Variants of a minibinder against a DnaJ-like protein

The target was a DnaJ-like protein: MYLCANFMKKIVDYRKLLGVQKDAPLKELKTVYRNLMKDWHPDKFQESDEAKLNAEQKSKEIIEAYHFLVSICPETLALSIDEYNQTTATCGIADYSWAGLVLTVKFLDGSSYEYFEVPRAVYVKLVNADSPGRFARRHIFNSFPYRNTVKLETA

The starting minibinder was: SIEAVKAMKASTRNIAMITLFNQLSDKEQQFLLKLMAGKGGELSKKERQQLKRALRKIFKTANSNVRILIRFFLEELNALD

Folding the sequences together gives this model.
Amino acid sequence: MYLCANFMKKIVDYRKLLGVQKDAPLKELKTVYRNLMKDWHPDKFQESDEAKLNAEQKSKEIIEAYHFLVSICPETLALSIDEYNQTTATCGIADYSWAGLVLTVKFLDGSSYEYFEVPRAVYVKLVNADSPGRFARRHIFNSFPYRNTVKLETA
Amino acid sequence: SIEAVKAMKASTRNIAMITLFNQLSDKEQQFLLKLMAGKGGELSKKERQQLKRALRKIFKTANSNVRILIRFFLEELNALD
């Protein structure tokens, strides 16, 4: 629970997919991302429907890997930690959903977070809680790896 | 040691975990991932010793949050010996 191997494995795998080194600063990560998106832009693969579909799939994977790595890198987390602590302590939950061990929480201030490796049993307890906000503050917000999904940068 | 890890906020723990991983070689990252997945028994004695040496080296210069994680992982590795 507290030391989610799958979350860390996802980081390692996405770094390999993008060809970035560990410790790559955000500027380097952005540069690599932009170059890969130019290389895999579907317009460059018009020779067949199969080539275009493959480029579209590759582009989607690159986008997801980039946005994930940006959202969870130490520089991003350190810059947002006070805001996160304030939001989770003070802001009400607007909505939540769960799929594939990922809990998504939307807050009334417009922010949104994904929590990784959340067991179904924990989600069921959240759904059944008298106060989902109180349950989440006690059992979710400080217990699972997370990323901010609203503050993703665009290329 | 597990109590110290549980006392960390998830945001602080996530930053510390990533900071630790960034200082490990590719092989050492794979060893630590196995340990974290509860598959530490699949590591050979040689692999466990390599991971221990890497963790001890990082400990010397690590901040307090990373040191809490290293102590926990060294305890887990020692229990497998």
């Amino acid at each position: 629970m507290y030391l989610c191997a799958n979350f860390m494995k996802k980081i390692v795998d996405y770094r390999k997919l993008l060809g970035v080194q560990k410790d790559a600063p955000l500027k380097e990560l952005k540069t690599v991302y932009r170059n890969l998106m130019k290389d895999w832009h579907p317009d460059k693969f018009q020779e067949s429907d199969e080539a275009k579909l493959n480029a579209e799939q590759k582009s989607k994977e690159i986008i997801e890997a980039y946005h994930f790595l940006v959202s969870i890198c130490p520089e991003t987390l350190a810059l947002s930690i006070d805001e996160y602590n304030q939001t989770t302590a003070t802001c009400g939950i607007a909505d939540y959903s769960w799929a594939g061990l990922v809990l998504t929480v939307k807050f009334l201030d417009g922010s949104s977070y994904e929590y990784f490796e959340v067991p179904r049993a924990v989600y069921v307890k959240l759904v059944n809680a008298d106060s989902p906000g109180r349950f989440a503050r006690r059992h979710i917000f400080n217990s699972f790896p997370y990323r901010n999904t609203v503050k993703l940068e665009t290329a | 040691s597990i109590e110290a890890v549980k006392a960390m906020k998830a945001s602080t723990r996530n930053i510390a975990m990533i900071t630790l991983f960034n200082q490990l070689s590719d092989k050492e990252q794979q060893f630590l991932l196995k340990l974290m997945a509860g598959k530490g028994g699949e590591l050979s004695k040689k692999e466990r010793q390599q991971l221990k040496r890497a963790l001890r080296k990082i400990f010397k210069t690590a901040n307090s949050n990373v040191r809490i994680l290293i102590r926990f992982f060294l305890e887990e590795l020692n229990a497998l010996d």

All structures here were computed, and each effect on binding reflects a calculated interface score rather than a measurement.

The first variant combined M8N, S11W and M36V, and scored far below the starting design. In the loop before binder helix 2, Asn8 hydrogen-bonded to target Asn85 and Asn142, while Trp11, in the helix itself, lay against target Leu77, Ala78 and Ile81. On helix 3, the shorter Val36 kept target Ala5 but lost target Met8. That loss or the bulky tryptophan may have outweighed the new contacts.

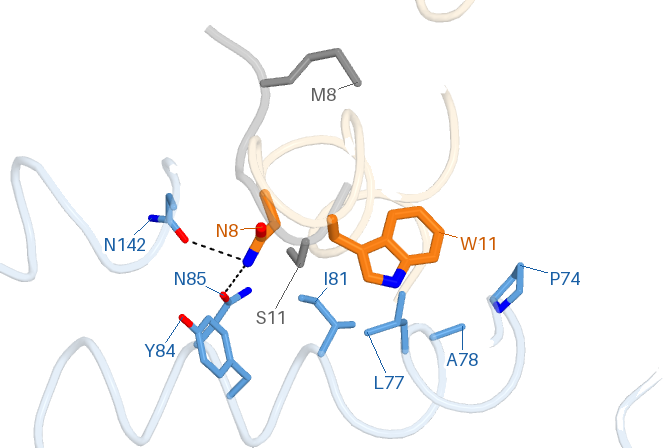
S11W and M8N near target Leu77, Ile81, Asn85 and Asn142, with old side chains gray, new ones orange and target residues blue. Throughout, dashed lines are the polar contacts of just the one model drawn; the discussion ignores those that don't recur across predictions.

F73A, on its own, was expected to reduce affinity sharply. Phe73, on binder helix 5, had rested against target Leu3, whereas alanine made no lasting contact. The ring probably helped bury that leucine, and may also have supported the binder's fold.

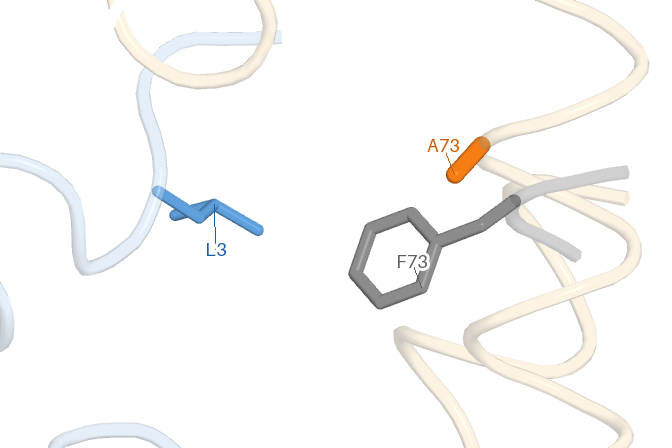
F73A beside target Leu3.

With S11P, the score was essentially unchanged. Binder Ser11 had only grazed target Ile81 and Tyr146; proline sat against both and reached target Tyr84, although a backbone hydrogen bond from binder Leu24 to target Lys22 disappeared. Proline is often tolerated in the first turn of a helix, which may apply here.

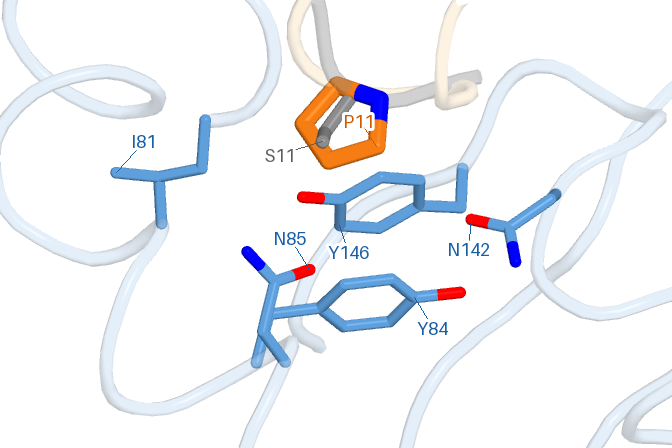
S11P with target Ile81, Tyr84 and Tyr146.

Together, R13Y, M17K and I18M scored far below the incumbent, still the starting design. The complex could not be modelled reliably, leaving only the old helix 2 contacts as a guide. Binder Arg13 had hydrogen-bonded to the backbone of target Tyr2 and Ser143, Met17 had covered target Leu3 and Met8, and Ile18 had met target Met8, Ile11 and Pro74. Burying a lysine in that nonpolar patch was plausibly costly, but any of the edits could have contributed.

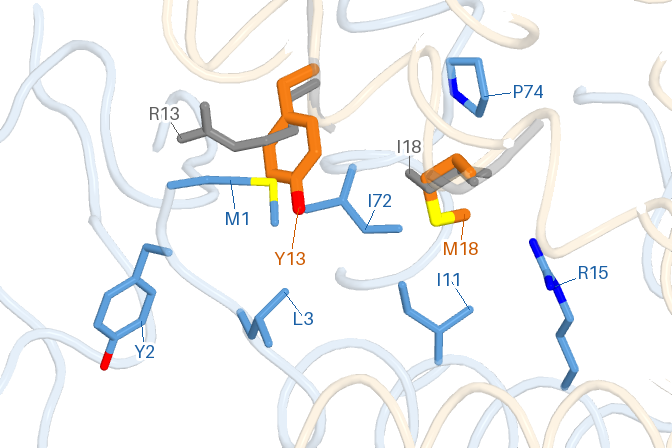
I18M and R13Y among target Tyr2, Leu3, Ile11 and Pro74.

A variant carrying K9N, N22D and L33I scored level with the incumbent. Binder Asn9 hydrogen-bonded to target Asn142, which the lysine had simply leaned on, and Asp22 turned a hydrogen bond with target Arg15 into a salt bridge. On helix 3, Ile33 held target Met8 and Lys9 but let go of target Val12. Small gains and losses may have cancelled.

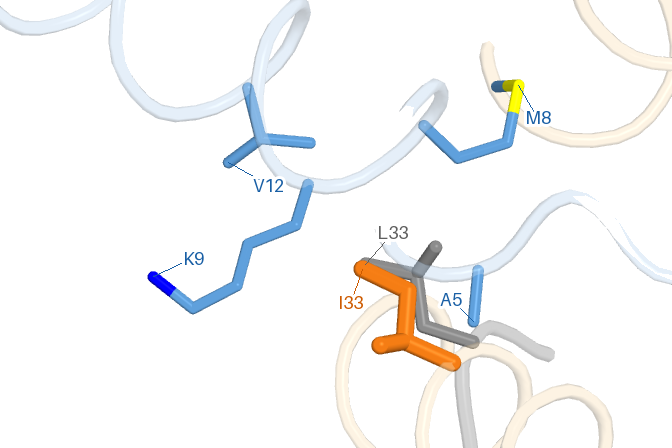
L33I facing target Met8, Lys9 and Val12.

A10L, S11Y and L24E were expected to reduce affinity greatly. At the start of helix 2, binder Ala10 had formed a main-chain hydrogen bond with the backbone of target Asn142; leucine still touched that residue but lacked the bond. Tyr11 reached target Leu77, Ala78 and Ile81, as tryptophan had, and Glu24 preserved its loop's backbone bond to target Lys22. Larger side chains at 10 and 11 may have hindered the helix's close approach.

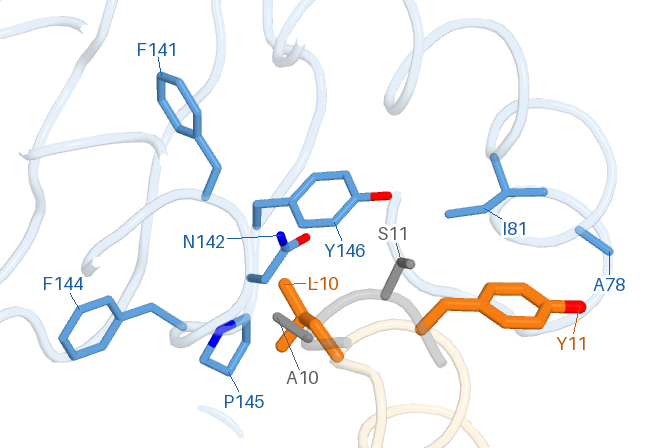
A10L and S11Y near target Ile81, Asn142, Phe144 and Tyr146.

The combination of I15Y, F21Y and S25D scored far below the incumbent, and gave no trustworthy binding geometry. Binder Phe21 had lain on target Met8 and Val12, a greasy surface where an added hydroxyl might lack a partner. Ile15 had only brushed target Pro74 and Leu77, and Ser25 target Lys22, so the old contacts could not settle the cause.

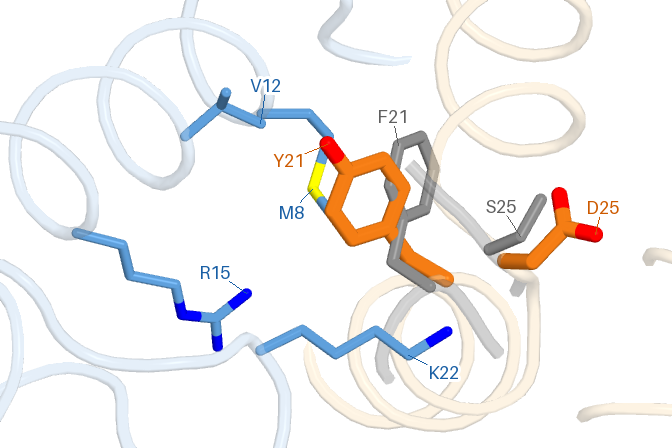
F21Y and S25D with target Met8, Val12, Arg15 and Lys22.

S11G alone was expected to enhance affinity, and this variant became the incumbent. Glycine, like serine, hardly met target Ile81 and Tyr146. The change appeared next door, where binder Ala10 traded contact with target Ser143 for target Tyr146, and its backbone still bonded to target Asn142, though no longer to the main chain. The helix may have settled differently, but the contacts did not clearly explain the gain.

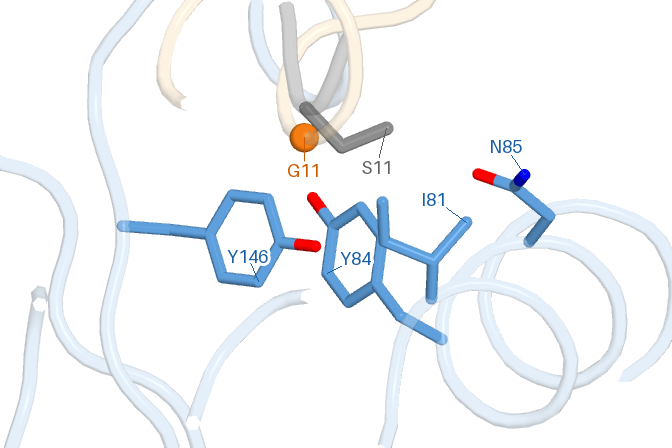
S11G beside target Ile81, Tyr84, Asn85 and Tyr146.

On that background, G11W, I15Y and L33F scored far below the incumbent. No dependable placement of the binder emerged. In the incumbent, binder Ile15 had fitted against target Pro74, Leu77 and Ala78, a turn along from Gly11, and Leu33 against target Met8 and Lys9. Aromatic rings at all these sites could have overcrowded the interface.

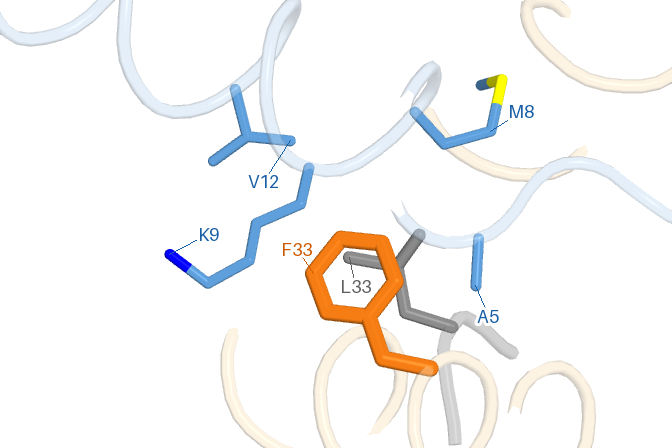
L33F near target Ala5, Met8, Lys9 and Val12.

Next came T12E, N14Q and L33I, which scored above the incumbent and were all carried forward. Binder Asn14 had touched only target Pro145. Glutamine, one methylene longer, also reached target Phe7 and Leu77 and hydrogen-bonded to the backbone of target Ile72 and Tyr146. Glu12 settled against target Ile81, Ile33 kept the leucine's partners, and the backbone of binder Met8 gained a bond to target Asn142. Gln14 changed its contacts most, but this variant alone could not apportion the credit.

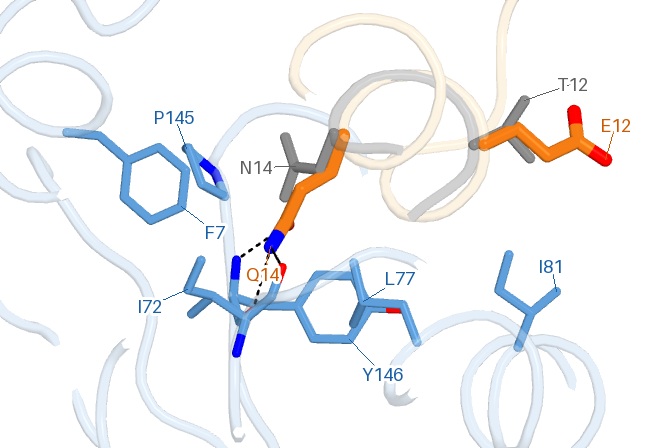
N14Q and T12E among target Phe7, Ile72, Leu77, Ile81, Pro145 and Tyr146.

I18D, N22W and G38W were together expected to reduce affinity. Binder Ile18 had nestled among target Ile11, Ile72 and Pro74; aspartate kept only the proline, and its charge probably suited that surface poorly. Trp22 spread across target Ile11, Val12, Arg15, Lys22 and Asp23 but gave up the hydrogen bond to the arginine, while Trp38, in a binder loop, found no stable partner. Binder Gln14 also lost its bond to target Ile72.

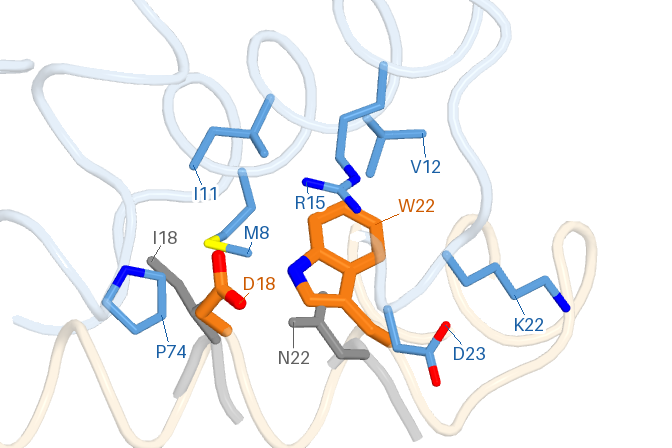
I18D and N22W with target Ile11, Arg15, Asp23 and Pro74.

Predicted affinity held steady with N22D, K34D and V66I. Binder Asp22 again made a salt bridge to target Arg15, with no evident advantage over the neutral hydrogen bond, perhaps because charged groups cost more to remove from water. Binder positions 34 and 66, on helices 3 and 5, had no persistent target contact before or after.

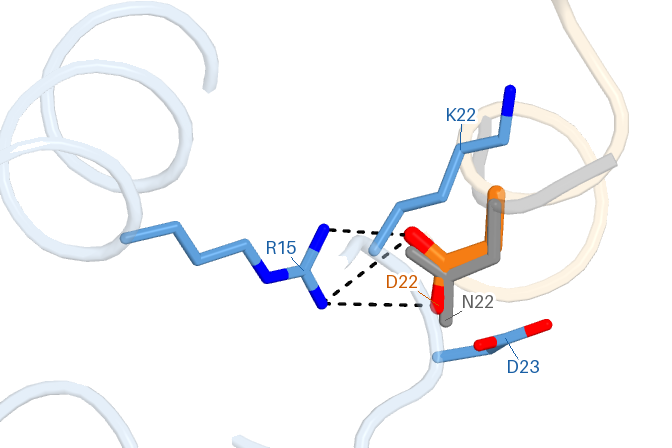
N22D beside target Arg15, Lys22 and Asp23.

The variant with I18L, M36V and E76Y scored about the same as the incumbent. Binder Leu18 retained target Ile72 and Pro74 but lost target Ile11, and Tyr76 dropped a faint contact with target Met1. Val36 this time met target Leu3, Cys4, Ala5 and Met8, so valine could apparently serve there, and M36V need not have caused the first variant's decline.

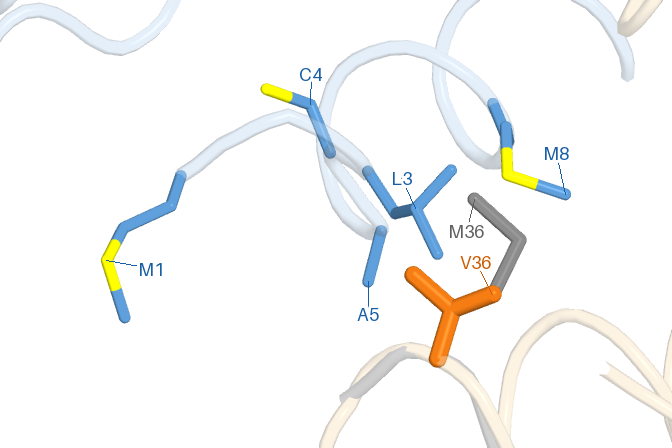
M36V facing target Leu3, Cys4, Ala5 and Met8.

The single edit Q14H scored below the incumbent. Histidine retained only target Leu77, losing the contacts with target Phe7 and Pro145 and the hydrogen bonds to the backbone of target Ile72 and Tyr146. This isolated binder position 14, and suggested that a rigid ring could not reproduce the reach and bonding geometry of glutamine's amide.

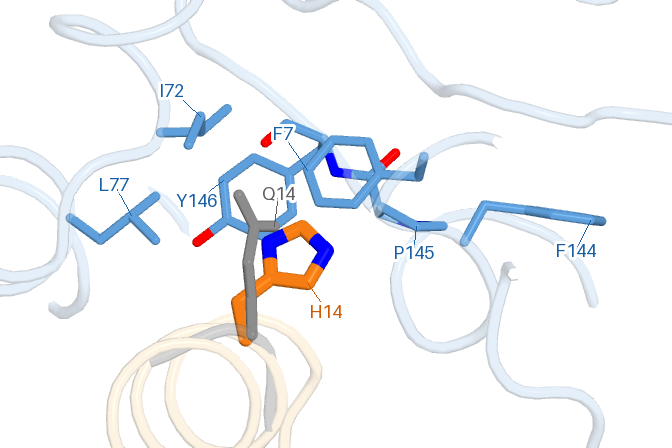
Q14H among target Phe7, Ile72, Leu77, Pro145 and Tyr146.

I2F, G11S and I33L left expected affinity about where it was. On binder helix 1, Phe2 touched target Met1 as isoleucine had; Ser11 rested on target Ile81 and Tyr146, and Leu33 kept target Met8 and Lys9. Leucine and isoleucine looked interchangeable at 33, and glycine's earlier advantage at 11 may have depended on context or been offset by the accompanying edits.

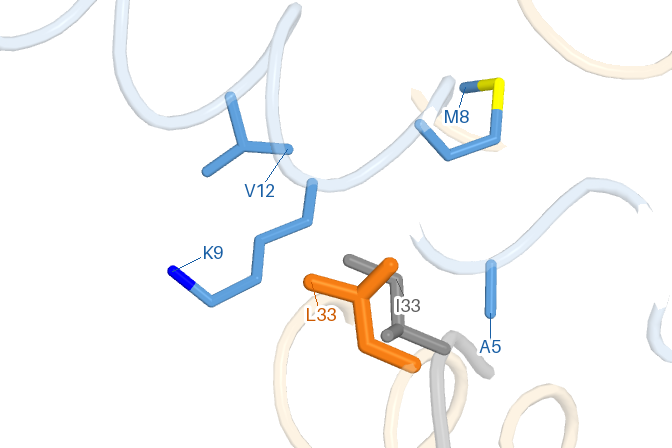
I33L near target Ala5, Met8, Lys9 and Val12.

For K9I, I15V and Q29R, the score fell far below the incumbent's. Binder Ile9 stayed as peripheral as the lysine, and the smaller Val15 lost target Ala78. Arg29, on helix 3, touched target Lys22 and brought its positive charge close to target Arg15, while binder Gln14 lost its bond to target Ile72. Repulsion and a looser seating of helix 2 were both plausible causes.

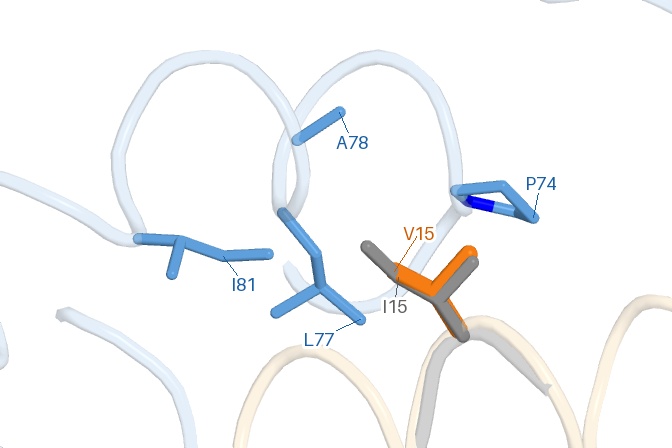
I15V with target Pro74, Leu77, Ala78 and Ile81.

N22Q, Q29W and L35V were expected to reduce affinity. Binder Gln22 lay against target Lys22 and Asp23 and no longer hydrogen-bonded to target Arg15. Trp29 leaned on target Val12 and Lys22, while binder Phe21 lost that same valine, so the indole may have displaced a useful contact. Binder position 35 stayed off the interface.

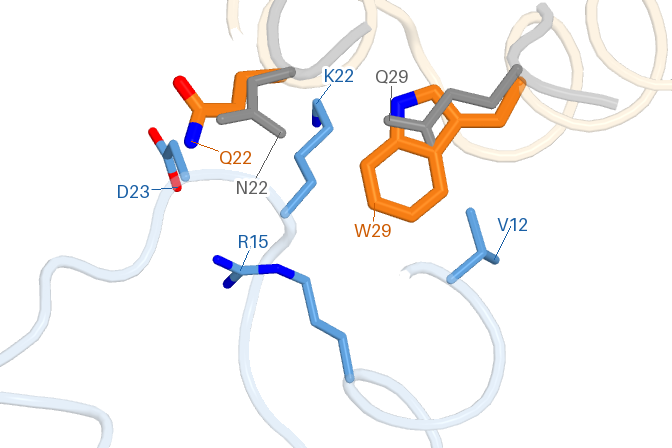
N22Q and Q29W beside target Val12, Arg15, Lys22 and Asp23.

T19G made no appreciable difference to the score. Binder Thr19, on helix 2, had merely skimmed target Pro74, and glycine made no steady contact, so there was probably little to lose.

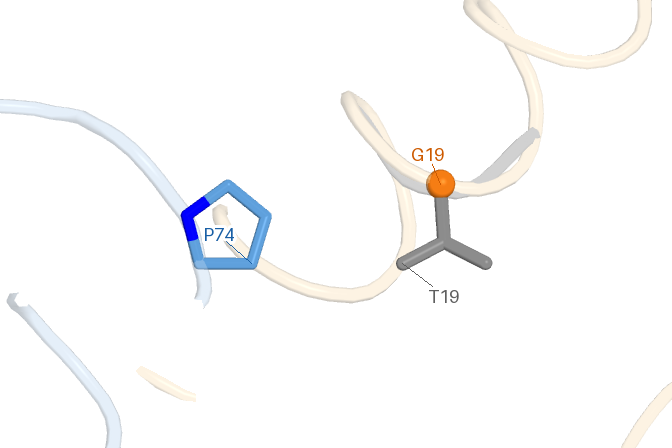
T19G near target Pro74.

F59A scored on a par with the incumbent. Neither side chain at this site on binder helix 4 engaged the target, unlike Phe73 in the starting design. Contacts appeared elsewhere, from binder Val5 to target Leu3 and from binder Lys6 and Arg13 to target Tyr2, without a net benefit.

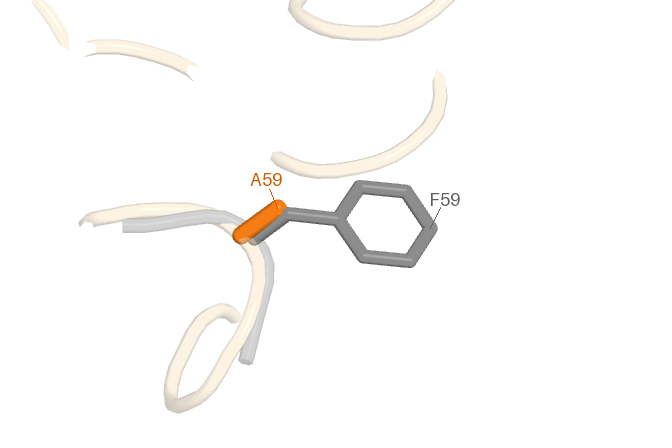
F59A, with no target residue near enough to be drawn.

The best design overall carried S11G, T12E, N14Q and L33I. It scored far above the start, and its interface was predicted with confidence.

Its sequence was: SIEAVKAMKAGERQIAMITLFNQLSDKEQQFLIKLMAGKGGELSKKERQQLKRALRKIFKTANSNVRILIRFFLEELNALD

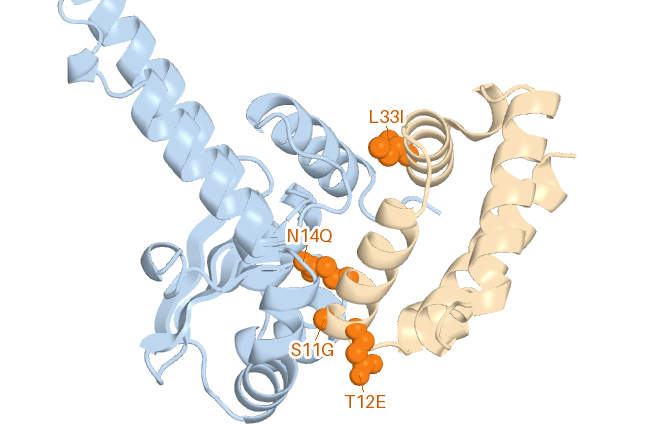
The whole final complex, with the target pale blue, the binder pale orange and side chains that differ from the start as orange spheres.

The predictions favored a binder whose helix 2 carried most of the interface. They preferred compact residues at its start, Ala10 and glycine or serine at 11, close to target Asn142 and Tyr146. At binder position 14 they favored glutamine, whose amide reached the backbone of target Ile72 and Tyr146. At 22, asparagine or aspartate supplied a short polar partner for target Arg15.

Much of the remaining preference was hydrophobic: binder Ile15 against target Pro74, Leu77 and Ala78, isoleucine or leucine at 18 against target Ile72 and Pro74, and binder Met17, Phe21 and aliphatic residues at 33 and 36 around target Met8. The predictions also favored keeping binder Phe73, whose removal was costly in the starting design, although it made no steady target contact in the final model.

They disfavored histidine at binder position 14. Less certainly, because these edits came in groups, they disfavored bulky residues at 10 and 11, tyrosine at 15 or 21, charge at 17 or 18, longer side chains that abandoned the hydrogen bond at 22, and arginine or tryptophan at 29, next to target Arg15 and Lys22.